The target is the recombinase RecT from an unclassified Pseudoalteromonas, or possibly one domain of it. The site combines helices, strands and loops, with aromatic side chains and several lysines. The binder is a helical minibinder of 66 residues.

Target sequence: MSHNNYIDLFLNKEFRAQLIATYQTNKIDRSFDVNEINSQLRELFAWITSQVNKQKLYSNRKPSFDSIKPKELARCILEIANMGLSINPYDKEAYLFIHWESHCEQVFPTVKIGIQGMNQFYGACSKIKSTNFSVVHDGDQFEWYGENTPPRFIHSYTTDGNAIVAAFSVITFTDGTFYCSYIGTSEIQSIISDKTHMADDAGISAWVNFTSRCVRNVILRRTFNSLANILGLLPNNRSINDSGVVVKVEQQTPNVPQTTSLTEESVSDEDFAALLANQLEQ

Starting binder: MSRRERARRLVMFVLAERYGGEPDEYEPLAPDSLEGMARMLEDLIEEADSPEMRELAEAVLKKVRE

Computed backbone of the complex, before any changes:
């Protein structure tokens, strides 16, 4: 019996066919050819294998990817593919990690969408014309007009040292309509206070030295989560939190349609399995 | 609080900043030894997805090695 359940998943012909089909119908119409998909799957397999081996070196008996159910790993990989993002961790678009769930004392794989993945989405999504993510300082001219009309915003470089009072986004769709998002002063200051306090305790300088950039990333992520809902990137029982992590949402939903196989020029299943086996041997 | 325990809390913080969520969610993954923590942090530095993440991991590694 295998000790490395994830290996069985990566050798599964049905899973590979489902992954290819998912990429061909991804939610942002991003183009992937089959050879690119196979290369990404091979790189992900190599990375997961490396993480399993590294975890054994970090600690005895701590869980790793070989401790999780292949079905849960498959779900995470397919979620990334459905968003039209690369599963190759070296592209830094999306990340897999293991999360301990203390209330049920189990490990689960989970997905984090990286800033590069969100930027790739904003650049590749066929419905998006342009994006703007801005930080508002005390002394800037700023008027909020709601979610459908870009705010009035005039930034002065003389205010760059002043307190941050808001953050906002403007997404311009190709049909000329807008989606705008806003984080007000009370919430922004709470976020900064929490992150700065933790940074001081740990001796960490990023939130202290680059607070404006970190706040910009907060609105960028929050806007991505809103657009994921608007554009249907995730099933109804999933959302993306402020940290970019895909989490469960409490609700009852109908089942999801089954996928169909698509065939294109590709590496044969035998050749692909041989490539994966070679990576295991090093 | 012992030096090991303080270092371990910092590693959990690094993991939460890298992968999201709260530091205590990473208790099962954070190594128990300073040697394991240092090795994990070296890999996190090499794999950092931003200068801010690299600076964070480097600062914590320095504290682990003190």
């Amino acid at each position: 019996m295998s000790h490395n359940n994830y290996i069985d998943l990566f050798l599964n012909k049905e899973f590979r066919a489902q992954l290819i089909a998912t990429y061909q119908t991804n939610k942002i119409d991003r183009s992937f050819d089959v050879n690119e998909i196979n290369s990404q799957l091979r790189e992900l397999f190599a990375w997961i294998t490396s993480q399993v081996n590294k975890q054994k070196l970090y600690s005895n008996r701590k869980p790793s990817f070989d401790s999780i159910k292949p079905k849960e790993l498959a779900r995470c990989i397919l979620e990334i593919a459905n968003m039209g993002l690369s599963i190759n961790p070296y592209d830094k678009e999306a990340y897999l990690f293991i999360h301990w769930e203390s209330h049920c004392e189990q490990v689960f794989p989970t997905v984090k969408i990286g800033i590069q993945g969100m930027n790739q989405f904003y650049g590749a999504c066929s419905k998006i014309k342009s994006t703007n993510f801005s930080v508002v300082h005390d002394g800037d001219q700023f008027e909020w007009y709601g979610e459908n009309t870009p705010p009035r915003f005039i930034h002065s470089y003389t205010t760059d040292g002043n307190a941050i009072v808001a953050a906002f986004s403007v997404i311009t769709f190709t049909d000329g309509t807008f989606y705008c998002s806003y984080i007000g002063t009370s919430e922004i200051q709470s976020i900064i206070s929490d992150k700065t306090h933790m940074a001081d305790d740990a001796g960490i300088s990023a939130w202290v030295n680059f607070t404006s950039r970190c706040v910009r990333n907060v609105i960028l992520r929050r806007t991505f989560n809103s657009l994921a809902n608007i554009l249907g990137l995730l099933p109804n029982n999933r959302s993306i939190n402020d940290s970019g992590v895909v989490v469960k949402v409490e609700q009852q939903t109908p089942n999801v349609p089954q996928t169909t196989s698509l065939t294109e020029e590709s590496v044969s299943d035998e050749d692909f399995a041989a490539l994966l086996a070679n990576q295991l041997e090093q | 609080m012992s030096r090991r325990e303080r270092a371990r809390r910092l590693v959990m913080f690094v993991l939460a900043e890298r992968y999201g969520g709260e530091p205590d969610e990473y208790e099962p993954l954070a190594p128990d030894s300073l040697e394991g923590m240092a090795r994990m942090l070296e890999d996190l530095i090499e794999e950092a997805d931003s200068p801010e993440m690299r600076e964070l991991a480097e600062a914590v590694l320095k504290k682990v090695r003190e």

All structures and outcomes here are computed from models of the complex, not measured. Each round mutates the binder and compares it with the reference, the best design so far.

## Round 1

Q: Binder Phe13, in helix 1, packs on target Met198 and Ala202, while Glu47, in helix 3, forms a salt bridge with target Lys54. What does F13S/E47Q do?

A: The pair is predicted to be deleterious, and the model cannot place the variant with confidence. Serine gives up a hydrophobic ring and glutamine gives up a charge, so either could be responsible.

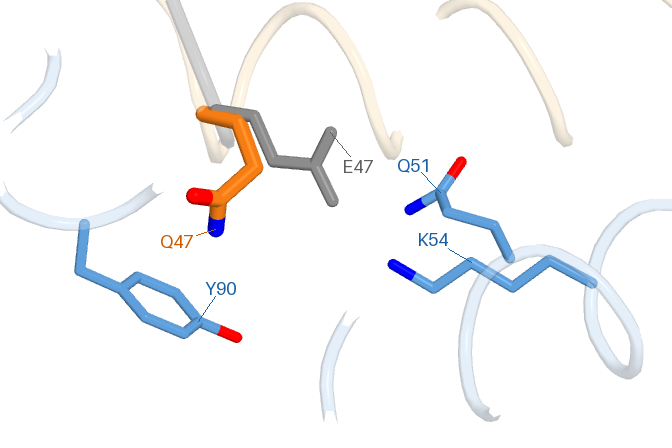
E47Q near target Gln51, Lys54 and Tyr90, with the variant laid onto the earlier pose (old side chain gray, new one orange, target residues blue). Throughout, dashed lines are the polar contacts of just the one model drawn; the text counts only contacts that most of the models share.

## Round 2

Q: Binder Pro28, in helix 2, rests on target Trp100 and makes a backbone hydrogen bond to target Lys62. How does P28E fare?

A: It is predicted to be neutral, so the reference stays. Glu28 still touches Trp100 but lacks the backbone bond. Binder Phe13 also loses contact with target Ala202, and binder Asp43 stops packing on target Tyr58.

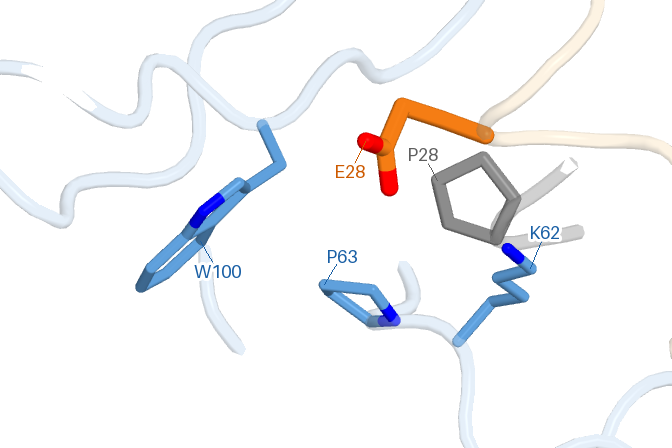
P28E beside target Lys62, Pro63 and Trp100.

## Round 3

Q: Binder Ser33, in a loop, only grazes target Tyr58, and Pro28 still contacts target Trp100 and Lys62. What follows from P28E/S33T?

A: The variant ranks higher and becomes the reference. Glu28 keeps the backbone bond to Lys62, packs on target His99, and hydrogen-bonds to His99 and the Trp100 backbone. Thr33 has no lasting target contact. Since P28E alone is neutral, threonine may help indirectly, by shaping the loop so that Glu28 reaches these partners.

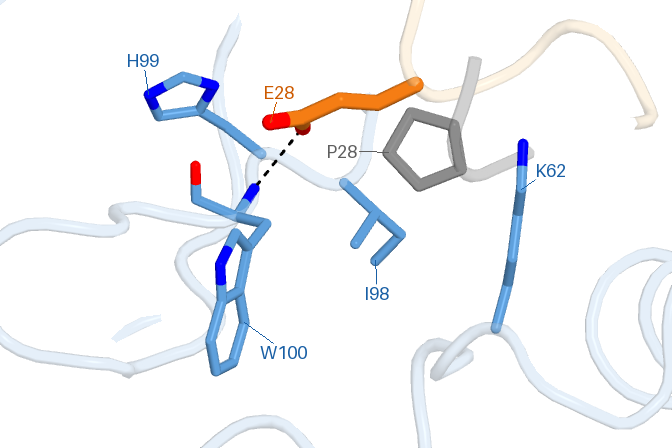
P28E with target Lys62, Ile98, His99 and Trp100.

## Round 4

Q: Binder Glu22, in the loop after helix 1, forms a salt bridge with target Lys195. What happens when E22D shortens it?

A: The result is a predicted gain, and E22D is carried forward. Asp22 has no stable contact with the target, and binder Asp32 loses its salt bridge to target Lys62. The contacts do not explain the improvement, though the Glu22 bridge appears dispensable.

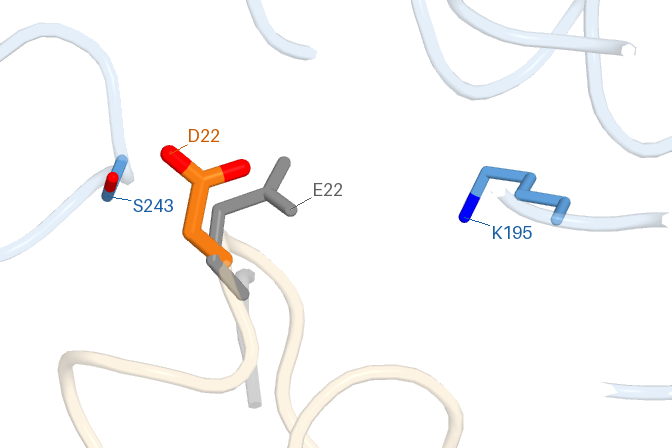
E22D near target Lys195 and Ser243.

## Round 5

Q: Binder Glu17, in helix 1, pairs with target Lys195. Arg39, in helix 3, packs on target Leu57 and Tyr58 and hydrogen-bonds to the Leu57 backbone. How does E17F/R39I compare?

A: It ranks lower. Phe17 trades the salt bridge for packing on target Trp207 and Phe210, while Ile39 keeps the packing without the hydrogen bond. Binder Pro31 gains contact with Tyr58. The added nonpolar contact probably fails to repay the lost polar interactions, but the mutations are not separated.

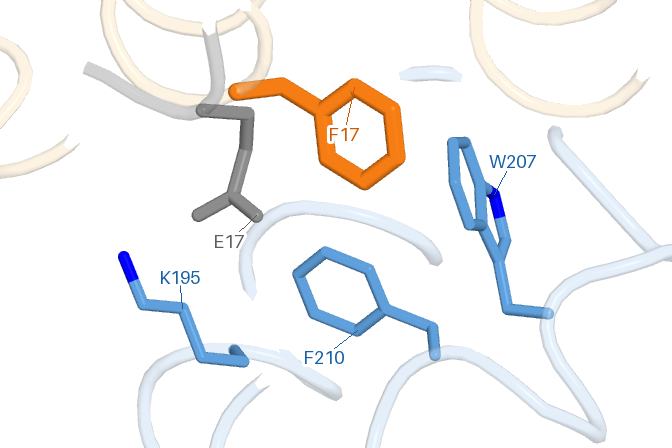
E17F among target Lys195, Trp207 and Phe210.

## Round 6

Q: Binder Leu29, in helix 2, lies against target Phe97. What is the effect of L29F?

A: The predicted loss is large. Phe29 still packs on Phe97, but neighboring binder Glu28 loses its hydrogen bond to target His99. The bulkier ring may nudge helix 2 out of position against the target's strand.

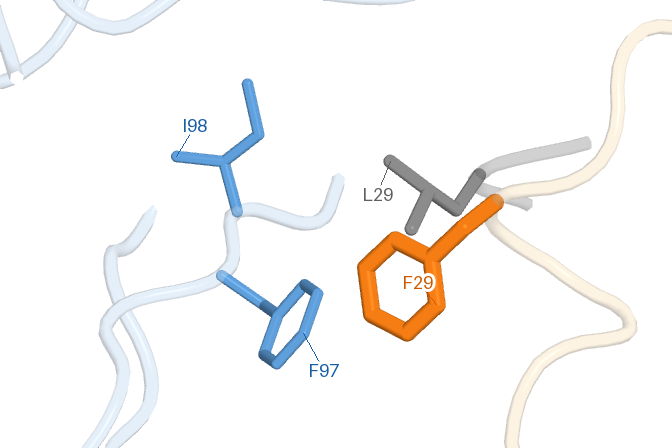
L29F next to target Phe97 and Ile98.

## Round 7

Q: In helix 2, binder Glu25 forms a salt bridge with target Lys112, and both packs on and hydrogen-bonds to target Ser243. Glu28 engages target His99 and Lys62. What does E25D/E28P bring?

A: This variant is predicted to bind far worse. Asp25 holds no steady contact, and Pro28 keeps the backbone bond to Lys62 but exchanges His99 for packing on target Trp100. Binder Leu29 leaves target Phe97, while Pro31 gains contact with target Tyr58. Helix 2 seems to lose much of its polar anchoring, and both mutations may contribute.

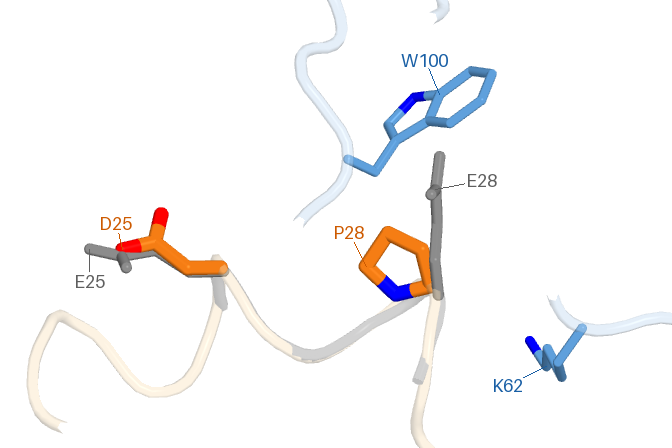
E28P and E25D with target Lys62 and Trp100, the old binder laid onto the new pose.

## Round 8

Q: In helix 1, binder Leu10 packs on target Asp201 and Ala202, and Glu17 pairs with target Lys195. Where does L10I/E17I rank?

A: It ranks far lower, with no reliable placement on the target. Isoleucine branches close to the backbone and suits a helix less well than leucine, and at position 17 it removes the charge. As in round 5, a hydrophobic residue there accompanies a loss, but again it is not tested alone.

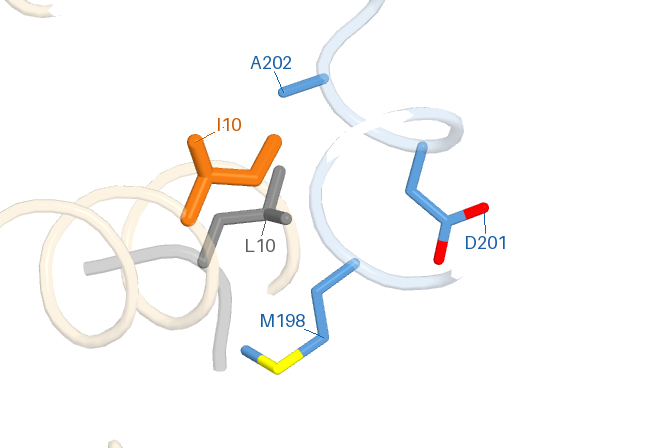
L10I near target Met198, Asp201 and Ala202.

## Round 9

Q: Binder Tyr19, in helix 1, packs against target Tyr95 and Phe97, while Ala30, in a loop, brushes target Lys62. What comes of Y19L/A30I?

A: The pair is predicted to be strongly deleterious, and the binding pose becomes uncertain. Leucine may cover the target's aromatic rings less well than tyrosine, or isoleucine may crowd the loop.

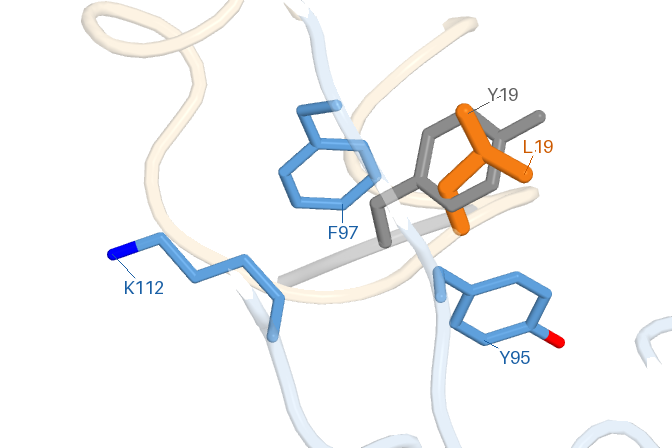
Y19L with target Tyr95, Phe97 and Lys112.

## Round 10

Q: The binder's own Lys62, in helix 4, makes no persistent contact with the target. Does K62Q matter?

A: It is inferior by the score. Gln62 is likewise out of contact, so the interface offers no explanation. An effect on the binder's helix or overall charge is possible.

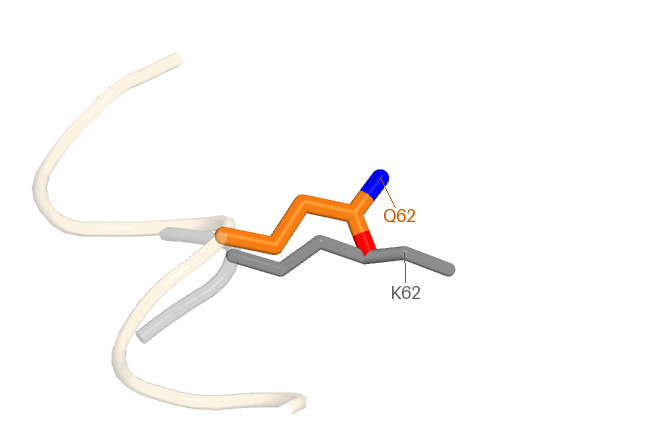
K62Q in the binder, with no target residue close enough to be drawn.

## Round 11

Q: In helix 3, binder Gly36 lightly touches target Tyr58. Asp43 packs on target Lys54 and Tyr58 and hydrogen-bonds to the tyrosine. How does G36F/D43W perform?

A: It brings a large predicted loss, and no convincing pose emerges. Large rings may not fit where this helix meets Tyr58, and tryptophan cannot accept a hydrogen bond as aspartate does. Neither mutation can be singled out.

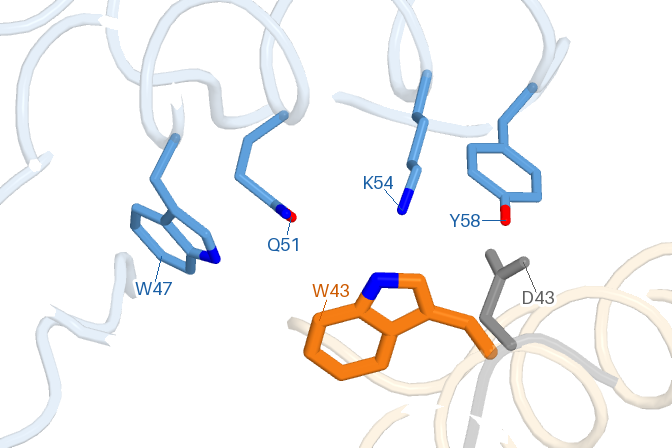
D43W near target Trp47, Gln51, Lys54 and Tyr58.

## Round 12

Q: Binder Ala7, in helix 1, has no regular target contact, and Leu29 packs on target Phe97. What does A7L/L29E do?

A: It is predicted to bind far better and becomes the reference. Leu7 stays off the target and Glu29 still packs on Phe97, so the contacts leave the gain unexplained. Leucine might stabilize the binder's fold. Glutamate, slimmer than the phenylalanine of round 6, might fit beside Phe97 while adding a charge suited to this lysine-rich site. The credit belongs to the pair.

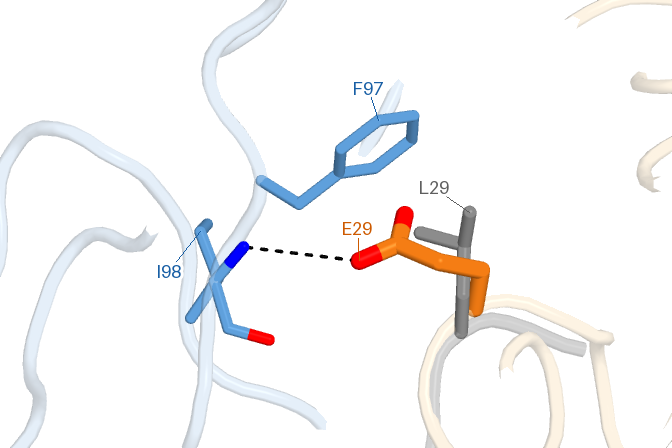
L29E beside target Phe97 and Ile98.

## Round 13

Q: Binder Glu25 still bridges to target Lys112, with a hydrogen bond and packing at target Ser243. What does E25D do on its own?

A: The mutation is predicted to be strongly deleterious. Asp25 retains its interactions with Ser243 but loses the salt bridge. Because the charge is unchanged, the likely problem is reach: aspartate is one methylene shorter.

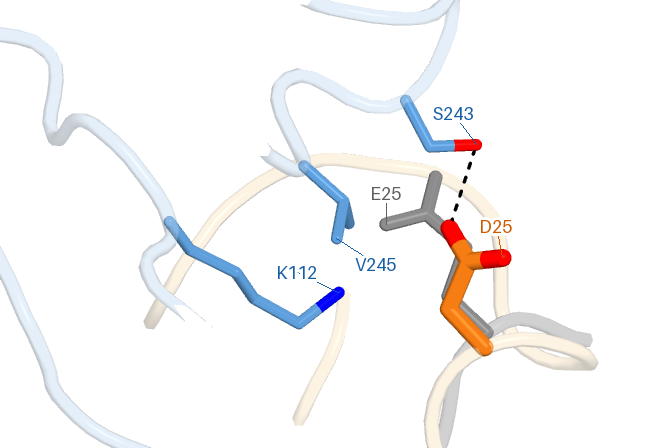
E25D with target Lys112, Ser243 and Val245.

## Round 14

Q: Binder Arg9, in helix 1, skims target Met198, and Glu25 spans target Lys112 and Ser243. How does R9L/E25D fare?

A: It ranks far below the reference. Leu9 also just skims Met198. Asp25 keeps the salt bridge and hydrogen bond this time but stops packing on Ser243, and binder Ala59 loses target Ile204. A missing bridge therefore cannot explain every E25D result. More likely, aspartate is too short to make all of glutamate's contacts at once, though R9L may add a cost here.

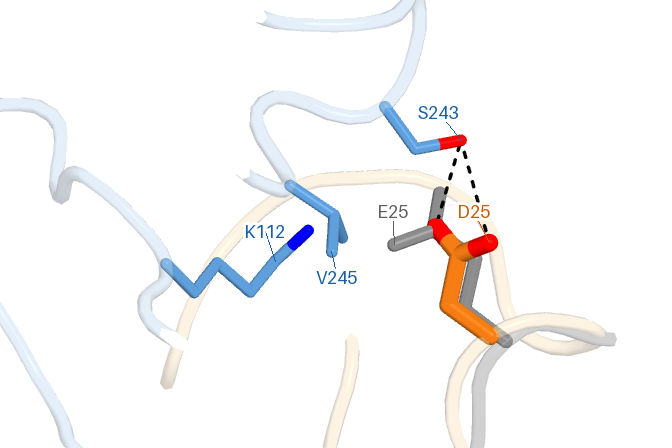
E25D, from the R9L/E25D variant, with target Lys112, Ser243 and Val245.

## Round 15

Q: Binder Ala30 makes a backbone hydrogen bond to target Lys62, and Lys63, in helix 4, packs on target Ala202. What is the outcome of A30L/K63R?

A: The variant is far inferior by the score. Leu30 loses contact with the target, while Arg63 stays on Ala202 and adds a hydrogen bond to the target Asp201 backbone.

Elsewhere, binder Asp43 and Glu52 gain salt bridges to target Lys54 and Arg213, respectively. Binder Arg18 packs on target Tyr95, and binder Arg8 moves away from the like-charged target Lys62. However, binder Phe13 and Arg39 lose their packing on target Ala199 and Leu57. A larger residue at position 30 may shift the pose, which would fit round 9, but neither round isolates it.

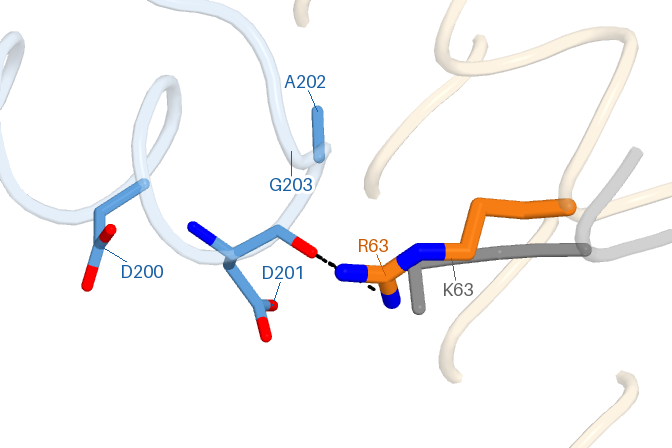
K63R near target Asp200, Asp201, Ala202 and Gly203.

## Round 16

Q: Binder Pro31, in a loop, makes glancing contact with target Tyr58 and Lys62, and Met40, in helix 3, packs on Tyr58. What results from P31N/M40L?

A: The pair ranks much lower, and the model finds no dependable pose. Removing proline may loosen the loop, and branched leucine may fit Tyr58 less well than flexible methionine. Their separate effects are unknown.

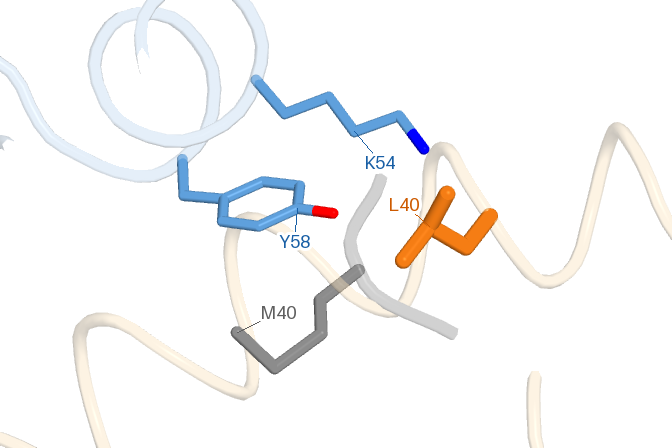
M40L near target Lys54 and Tyr58, with the variant laid onto the earlier pose.

## The final design

The best design is the round 12 variant, carrying A7L/E22D/P28E/L29E/S33T. It ranks far above the start, and its interface is predicted with confidence.

Final binder: MSRRERLRRLVMFVLAERYGGDPDEYEEEAPDTLEGMARMLEDLIEEADSPEMRELAEAVLKKVRE

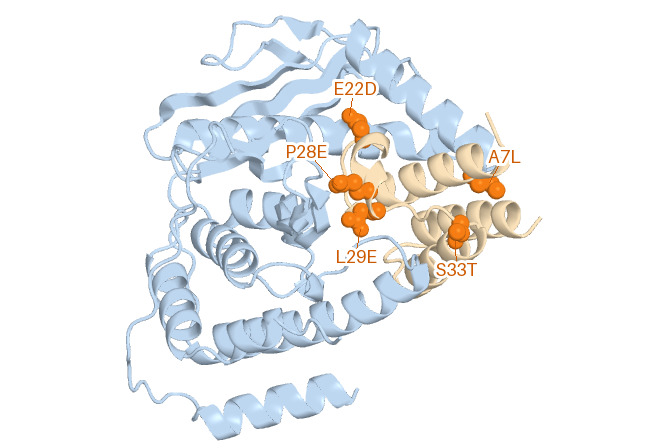
The whole final complex, with the target pale blue, the binder pale orange and side chains that differ from the start as orange spheres.

## What this target wants

The predictions favor glutamates along binder helix 2. The clearest case is Glu25, long enough to engage both target Lys112 and Ser243. Glu28, together with Thr33, supplies hydrogen bonds to target His99 and Trp100. Glu29, introduced with Leu7, lies against target Phe97. In the preceding loop, aspartate is preferred to glutamate at position 22.

Paired mutations give less certain support for keeping the other contacts. Hydrophobic binder Leu10 and Phe13 cover the target from Met198 to Ala202, and aromatic Tyr19 meets target Tyr95 and Phe97. Acidic Glu17 and Glu47 pair with target Lys195 and Lys54. Arg39, Met40 and Asp43 surround target Tyr58 with packing and hydrogen bonds, while small Ala30 offers its backbone to target Lys62.

The predictions argue directly against aspartate at binder position 25, phenylalanine at 29 and glutamine at 62. More tentatively, they disfavor hydrophobic replacements at 17, extra bulk at 30, 36 and 43, and the combined replacement of Pro31 and Met40. New contacts, even salt bridges, do not by themselves ensure better predicted binding.